# Edits to a minibinder against a bacterial AMP-dependent synthetase/ligase domain-containing protein

A helix-borne tryptophan marks the site on the target, a bacterial AMP-dependent synthetase/ligase domain-containing protein. The starting design, a 91-residue minibinder, rests nonpolar side chains against it and pairs its own first strand with a nearby target strand. All structures and changes in binding described here are computed predictions, not laboratory measurements.

Target sequence: MYPGEIAKSTPDKPAIIMSDTGESMSFLELHEYAERMANLFQAAGLKPGDHVALCLENRMEFLPICWGAHYAGLYYTAISSRLTAPEMAYIINDCGAGAFITSTYKAQEAIELEDDIPHVFAT

Starting binder: GKRRYNLMAMFDENDNVAMLMLEVEPEDDDDDDDDDARRVLIPRGPDFPPPYPFFFPSFESVEELKSDMREAIKNLPPDVREKLEKAINSL

Each variant is made from and compared with the baseline, the best design so far. Edited residues always belong to the binder. Because edits come in groups, explanations are inferences.

Variant 1. The edits are valine in place of Leu7, glutamine in place of Met10, lysine in place of Arg39 and glutamate in place of Tyr52. In the baseline, Met10 lies against target Met1, Ile16, Leu30 and Trp67, while the other three make hydrogen bonds to the target. Predicted binding is reduced. Gln10 hydrogen-bonds to target Trp67 but leaves target Met1 and Leu30, suggesting that an amide suits this nonpolar patch poorly.

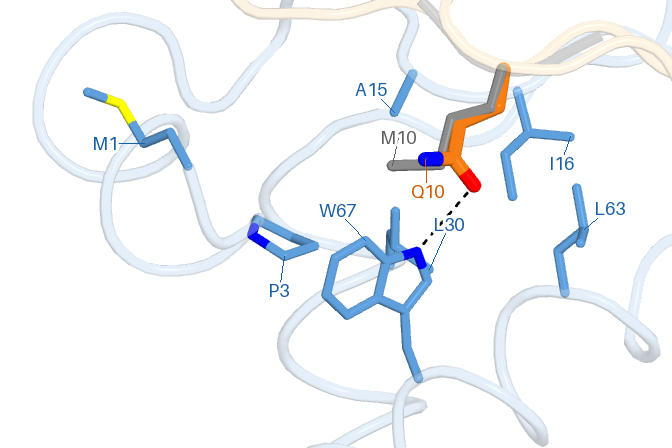
Glutamine (orange) in place of Met10 (gray), with target residues including Ile16, Leu30 and Trp67 in blue. The close-ups each come from a single predicted structure, whose polar contacts are dashed; the description keeps to bonds found in a majority of the models.

Variant 2. This variant has phenylalanine in place of Met10, glutamate in place of Asp15, glycine in place of Pro50 and tyrosine in place of Leu84. Met10 occupies the nonpolar patch, Asp15 forms a salt bridge with target Lys13, Pro50 grazes target Tyr76, and Leu84 meets target Ile17 and Ser19. The design is predicted to bind far worse. It cannot be placed reliably on the target, so no contacts explain the loss.

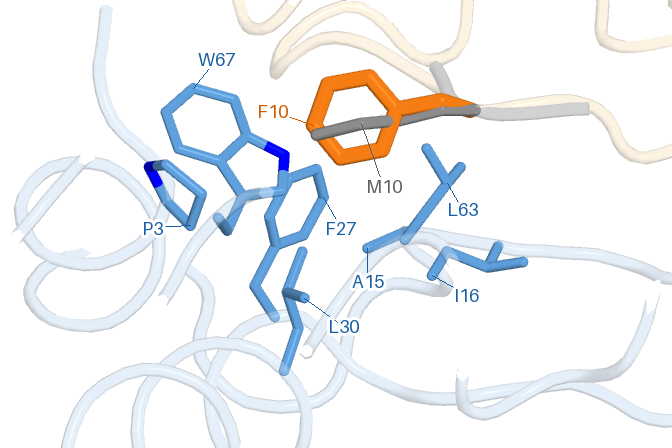
Phenylalanine in place of Met10, with target Ile16, Phe27, Leu30 and Trp67.

Variant 3. Leucine in place of Met10, at the same patch, accompanies arginine in place of Glu23, which hydrogen-bonds to the backbone of target Asn58. The pair is predicted to be deleterious. Leu10 no longer reaches target Leu30 or Trp67, and Arg23 loses the hydrogen bond. Methionine's longer, unbranched chain may fit better, although either edit could be responsible.

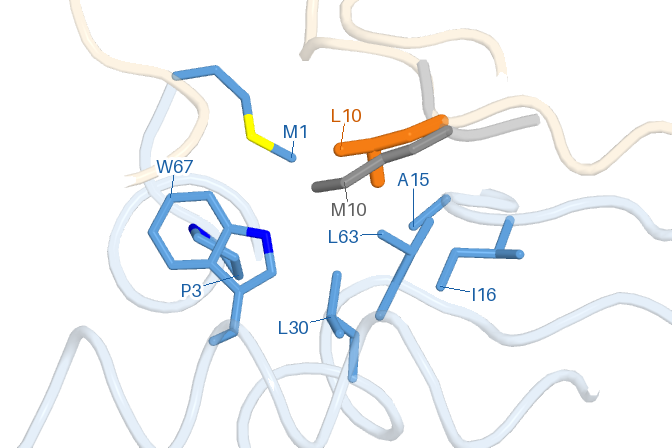
Leucine in place of Met10, with target Met1, Ala15, Ile16 and Trp67.

Variant 4. The binder takes phenylalanine in place of Tyr5, methionine in place of Phe48 and phenylalanine in place of Leu76. Tyr5 brushes target Ser19, Phe48 covers target Leu63 and Trp67, and Leu76 touches target Gly22. The result is a poorer predicted binder. Met48 trades target Leu63 for Cys66, and Phe76 settles on target Ile17, Met18 and Ser19. These contacts offer no clear explanation.

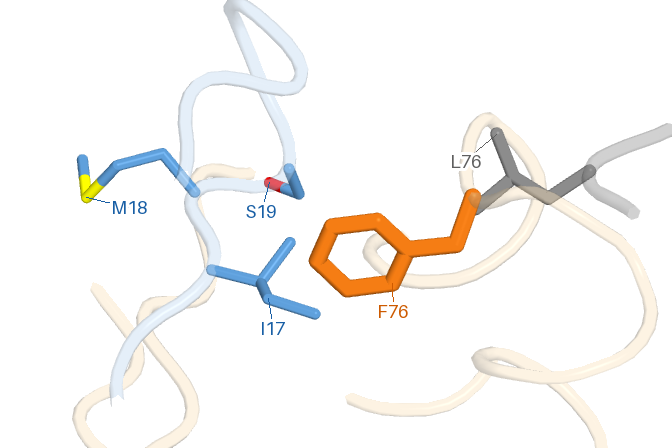
Phenylalanine in place of Leu76 by target Ile17, Met18 and Ser19, with the old binder overlaid on the new pose.

Variant 5. Threonine stands in place of Ala37, a loop residue with no stable contact, and glycine in place of Lys83, which leans on target Ile17 from the binder's second helix. Predicted binding is reduced. Thr37 only grazes target Arg82, while Gly83 gives up the packing and may also loosen the helix.

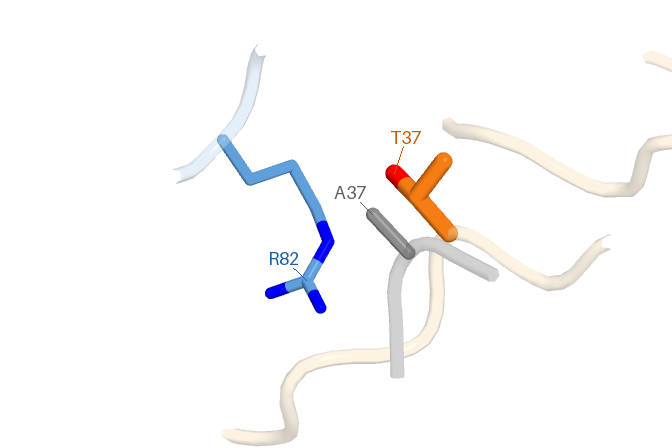
Threonine in place of Ala37, with target Arg82.

Variant 6. Alanine appears in place of both Leu7, whose backbone bonds to target Ser19, and Pro50, which skims target Tyr76. This is predicted to be strongly deleterious. Both contacts persist, so the cause is unclear. The original side chains may support the binder's own strand and loop.

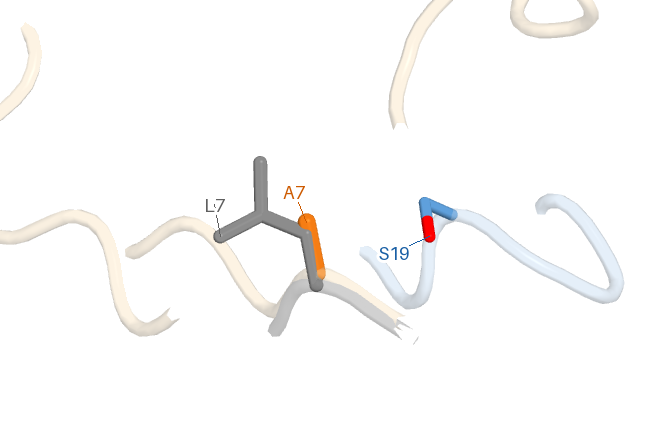
Alanine in place of Leu7, with target Ser19.

Variant 7. Aspartate in place of Asn14, in slight contact with target Lys13, comes with glutamate in place of Lys83, which rests on target Ile17. The variant is predicted to bind worse. Asp14 forms no salt bridge, and Glu83 has no lasting contact. As in variant 5, the packing of lysine's long hydrocarbon stem may be missed.

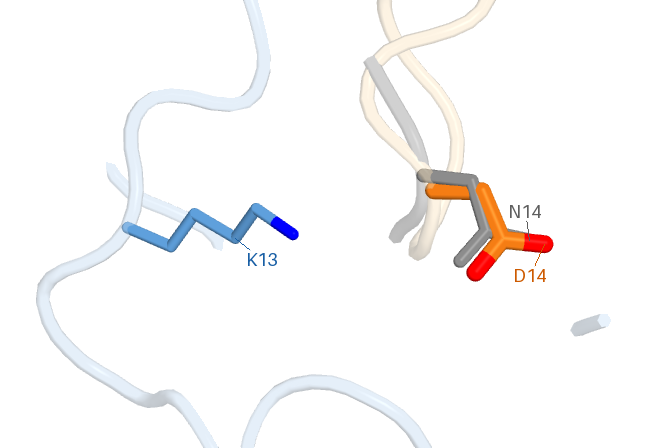
Aspartate in place of Asn14, with target Lys13.

Variant 8. The edits are leucine in place of both Met21 and Arg39, and glycine in place of Pro51. Met21 touches target Phe62, Arg39 bonds to the backbone of target Leu56, and Pro51 sits on target Tyr76. The set is predicted to be deleterious. Leu21 keeps its contact, but Leu39 and Gly51 hardly reach the target, and binder Asp15 loses its salt bridge. One plausible cause is that the Leu39 side chain cannot hydrogen-bond.

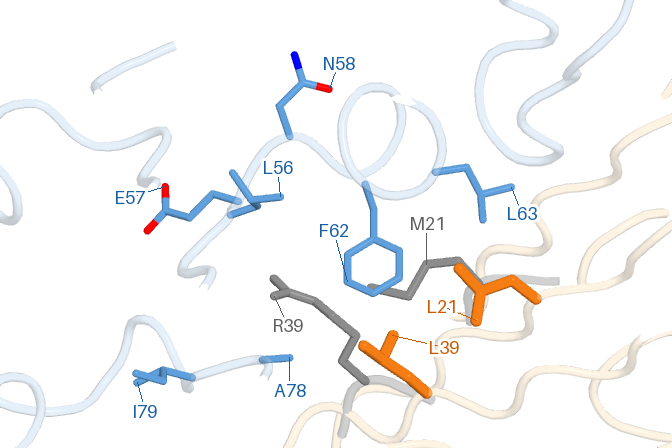
Leucine in place of Arg39 and Met21, with target Leu56, Glu57, Phe62 and Ala78.

Variant 9. Glycine in place of Pro51 now joins serine in place of Tyr52 and asparagine in place of Phe54. Pro51 and the Tyr52 backbone engage target Tyr76, whereas Phe54 has no regular partner. Predicted binding is essentially unchanged, and the starting design remains the baseline. Gly51 and Ser52 merely brush target Tyr76, so this stretch may contribute little at this stage.

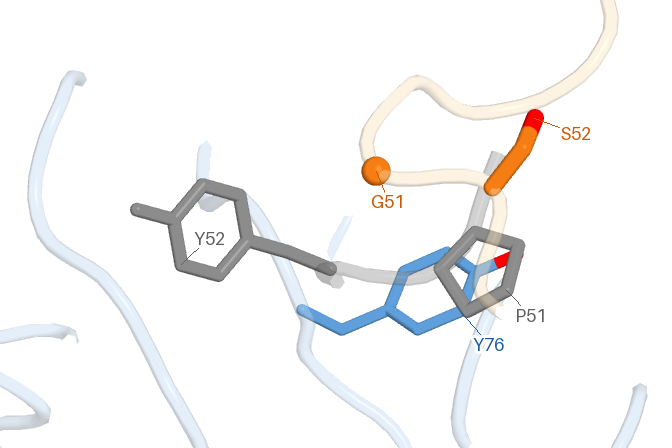
Serine in place of Tyr52 and glycine in place of Pro51 by target Tyr76, with the old binder overlaid on the new pose.

Variant 10. One loop receives leucine in place of Phe48, which covers target Leu63 and Trp67, and lysine in place of Pro50, at the edge of target Tyr76. Predicted binding is improved, and both edits enter the baseline. Leu48 retains only target Trp67, but binder Asp47, Pro49 and Tyr52 gain contacts with target His70, Trp67 and His51, respectively. The benefit may come from how the whole loop settles.

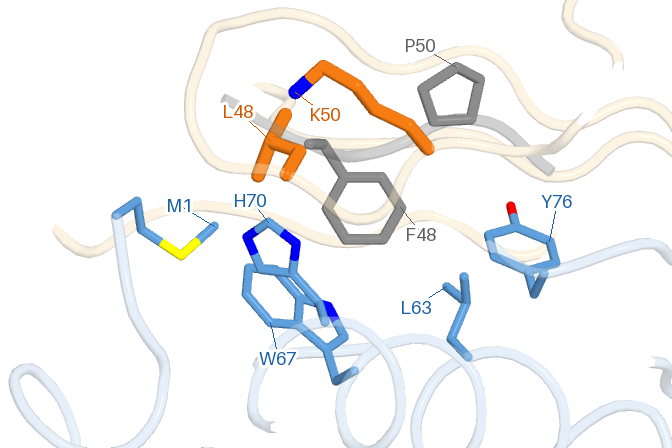
Leucine in place of Phe48 and lysine in place of Pro50, with target Leu63, Trp67, His70 and Tyr76.

Variant 11. This design carries proline in place of Ala18, histidine in place of Leu76 and methionine in place of Leu84. Ala18 grazes target Met1, Leu76 meets target Gly22, and Leu84 touches target Ile17 and Ser19. It is a much poorer predicted binder. His76 gains bonds to the backbone of target Ser19 and Asp20, but binder Met10 and Asp12 lose target Met1. Proline, lacking a backbone NH, may disturb the binder's second strand.

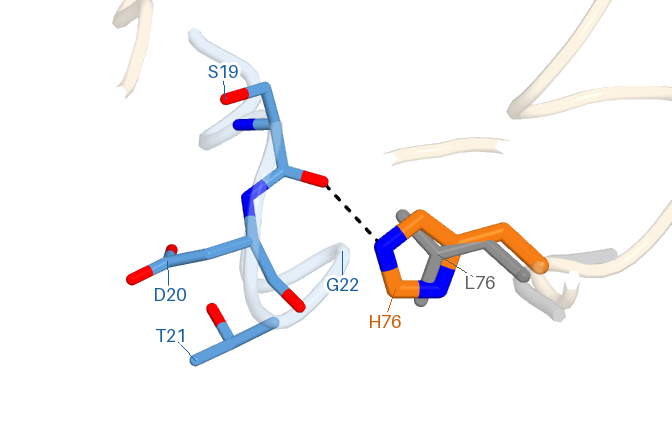
Histidine in place of Leu76, with target Ser19, Asp20, Thr21 and Gly22.

Variant 12. Three strands change, with isoleucine in place of Met8, phenylalanine in place of Leu41 and histidine in place of Pro53. Met8 contacts target Ile16, Met18, Met60 and Leu63, Leu41 meets target Tyr76, and Pro53 skims target Thr77. The variant is predicted to bind better and becomes the baseline. Ile8 lies against target Met18, Arg59 and Leu63, and Phe41 against target Phe62 and Leu63. Binder His53 and Phe55 gain backbone bonds with target Ala78, suggesting that removing proline extends the strand pairing.

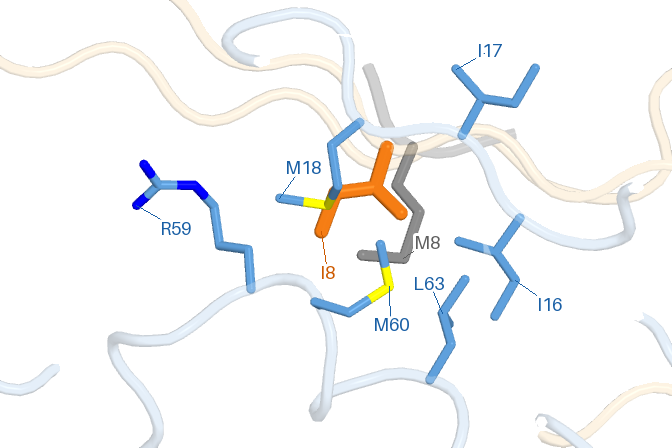
Isoleucine in place of Met8, with target Ile16, Met18, Arg59 and Leu63.

Variant 13. The edits are leucine in place of Phe41, glycine in place of Pro51 and tyrosine in place of Phe55. Phe41 covers target Phe62 and Leu63, and Pro51 rests on target Tyr76. Phe55 touches target Thr77 and Ile91 while pairing with the backbone of target Ala78 and Ser80. Predicted binding is reduced. Leu41 and Gly51 make only glancing contact, Tyr55 disengages, and binder His53 loses its backbone bond. The fourth strand appears to peel away, though no single edit can be blamed.

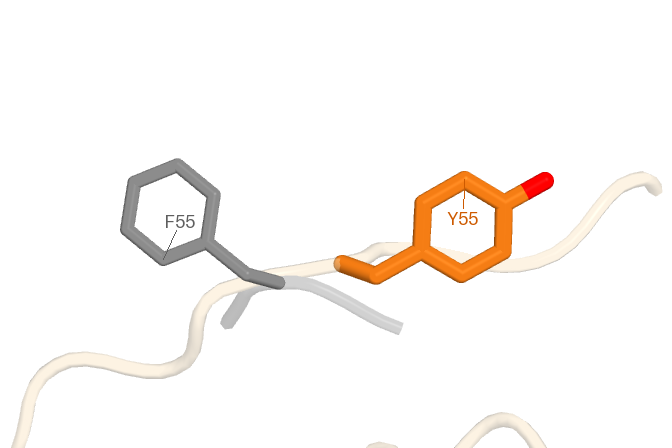
Tyrosine in place of Phe55, with the old binder overlaid on the new pose and no target residue near enough to draw.

Variant 14. The binder takes alanine in place of Met19, glutamine in place of Arg39, phenylalanine in place of Leu48 and tyrosine in place of Phe55. Met19 and Leu48 touch target Trp67, Arg39 bonds to target Leu56, and Phe55 pairs with target Ala78 and Ser80. Together the edits are predicted to be beneficial, and all are kept. Gln39 retains the bond and adds others to target Asn58, Ser80 and Ser81, plausibly because its amide both donates and accepts. Phe48 spans target Leu63, Cys66 and Trp67, perhaps using room left by Ala19. Tyr55 preserves the old contacts, so tyrosine alone probably does not explain variant 13.

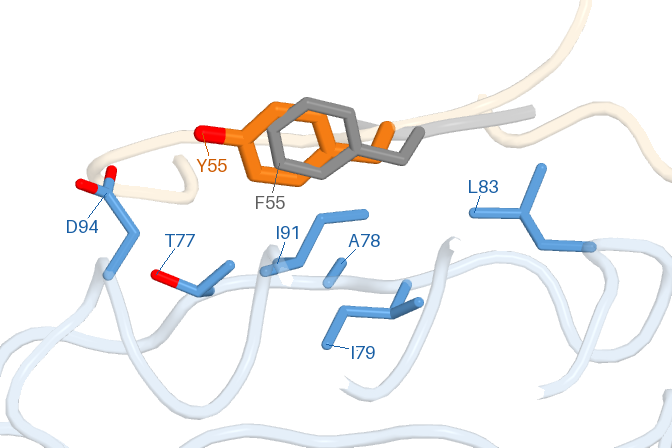
Tyrosine in place of Phe55, with target Thr77, Ala78, Ile91 and Asp94.

Variant 15. This variant has arginine in place of Ile8, valine in place of Phe48, phenylalanine in place of Tyr55 and leucine in place of Phe56. Ile8 contacts target Met18, Asn58 and Arg59, Phe48 covers the helix around target Trp67, and Tyr55 and Phe56 line target Thr77 through Ser80. Predicted binding is sharply reduced. Arg8 gains bonds to the target backbone and Phe55 holds its contacts, but Val48 scarcely reaches target Trp67 and Leu56 loses target Ala78 and Ile79. Lost nonpolar packing likely outweighs the new bonds.

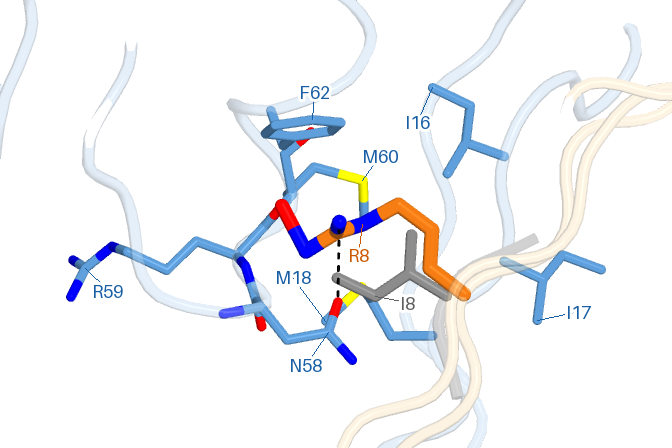
Arginine in place of Ile8, with target Met18, Asn58 and Arg59.

Variant 16. Leucine in place of Met21, which touches target Asn58, Phe62 and Leu63, accompanies glutamine in place of Phe54, which rests on target Ala78. The pair is predicted to be about neutral and is not kept. Leu21 loses target Leu63 and Gln54 withdraws to a light touch. Gains elsewhere, such as binder Phe56 against target Phe62, may compensate.

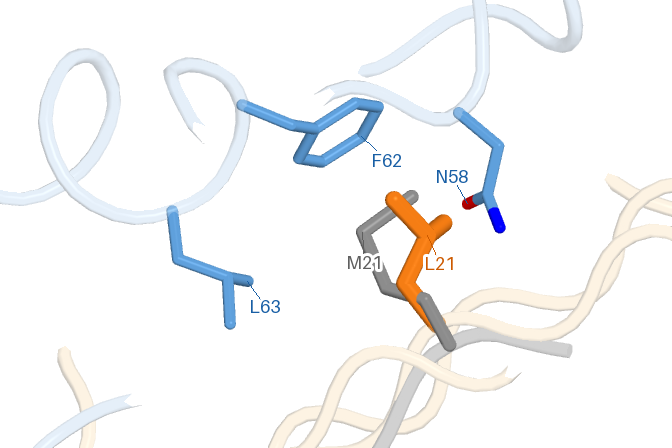
Leucine in place of Met21, with target Asn58, Phe62 and Leu63.

Variant 17. The edits are phenylalanine in place of Ile8, glutamine in place of Glu23, leucine in place of Ala37 and glycine in place of Pro51. Ile8 and Glu23 both touch target Asn58, Ala37 meets target Arg82, and Pro51 sits on target Tyr76. The design is predicted to bind far worse. Phe8 adds target Met60, and Gln23 and Leu37 gain hydrogen bonds, yet binder Ala19 and Met21 lose target Leu63. The bulky ring may displace the neighboring strand.

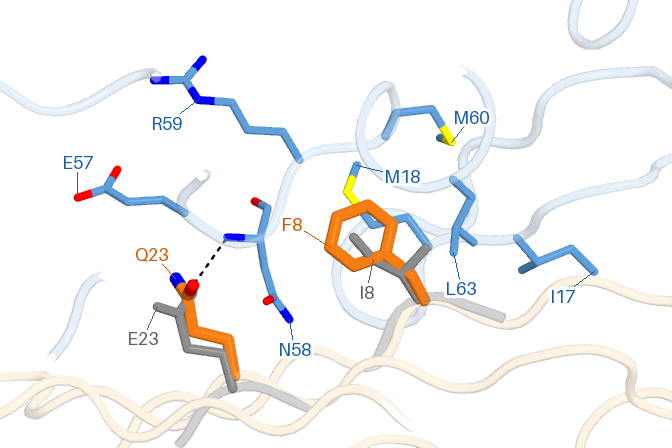
Phenylalanine in place of Ile8 and glutamine in place of Glu23, with target Met18, Asn58, Arg59 and Met60.

The best design is variant 14, a far better predicted binder than the start, with a confidently modelled interface. It carries Ile8, Ala19, Gln39, Phe41, Lys50, His53 and Tyr55, with the original Phe48 restored.

Final binder: GKRRYNLIAMFDENDNVAALMLEVEPEDDDDDDDDDARQVFIPRGPDFPKPYHFYFPSFESVEELKSDMREAIKNLPPDVREKLEKAINSL

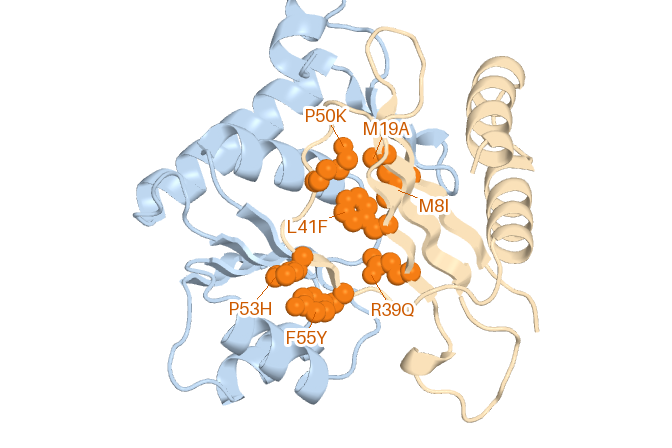
The final complex, with the target pale blue, the binder pale orange and side chains that differ from the start as orange spheres.

Although no edit is tested alone, the predictions favor a binder that pairs with two target strand edges. Binder residues 7 to 11 follow target Ala15 to Ser19, and binder residues 52 to 55 follow target Tyr76 to Ser80, preferably without proline at 53 and with aromatic side chains at 55 and 56.

For the nonpolar surface around target Phe62, Leu63 and Trp67, the predictions favor methionine at binder position 10, methionine or leucine at 21, phenylalanine at 41, and leucine or phenylalanine at 48, the latter alongside alanine at 19. Binder position 8 suits a medium-sized nonpolar residue such as isoleucine. At the polar margins, binder Gln39 bridges two target loops, while binder Asp15 and Glu25 pair with target Lys13 and Arg82.

The predictions disfavor variants with arginine or phenylalanine at binder position 8, proline at 18, leucine at 39 or valine at 48, as well as those replacing binder Leu7, Met10, Leu76, Lys83 or Leu84. They also disfavor gaining hydrogen bonds at the expense of nonpolar packing.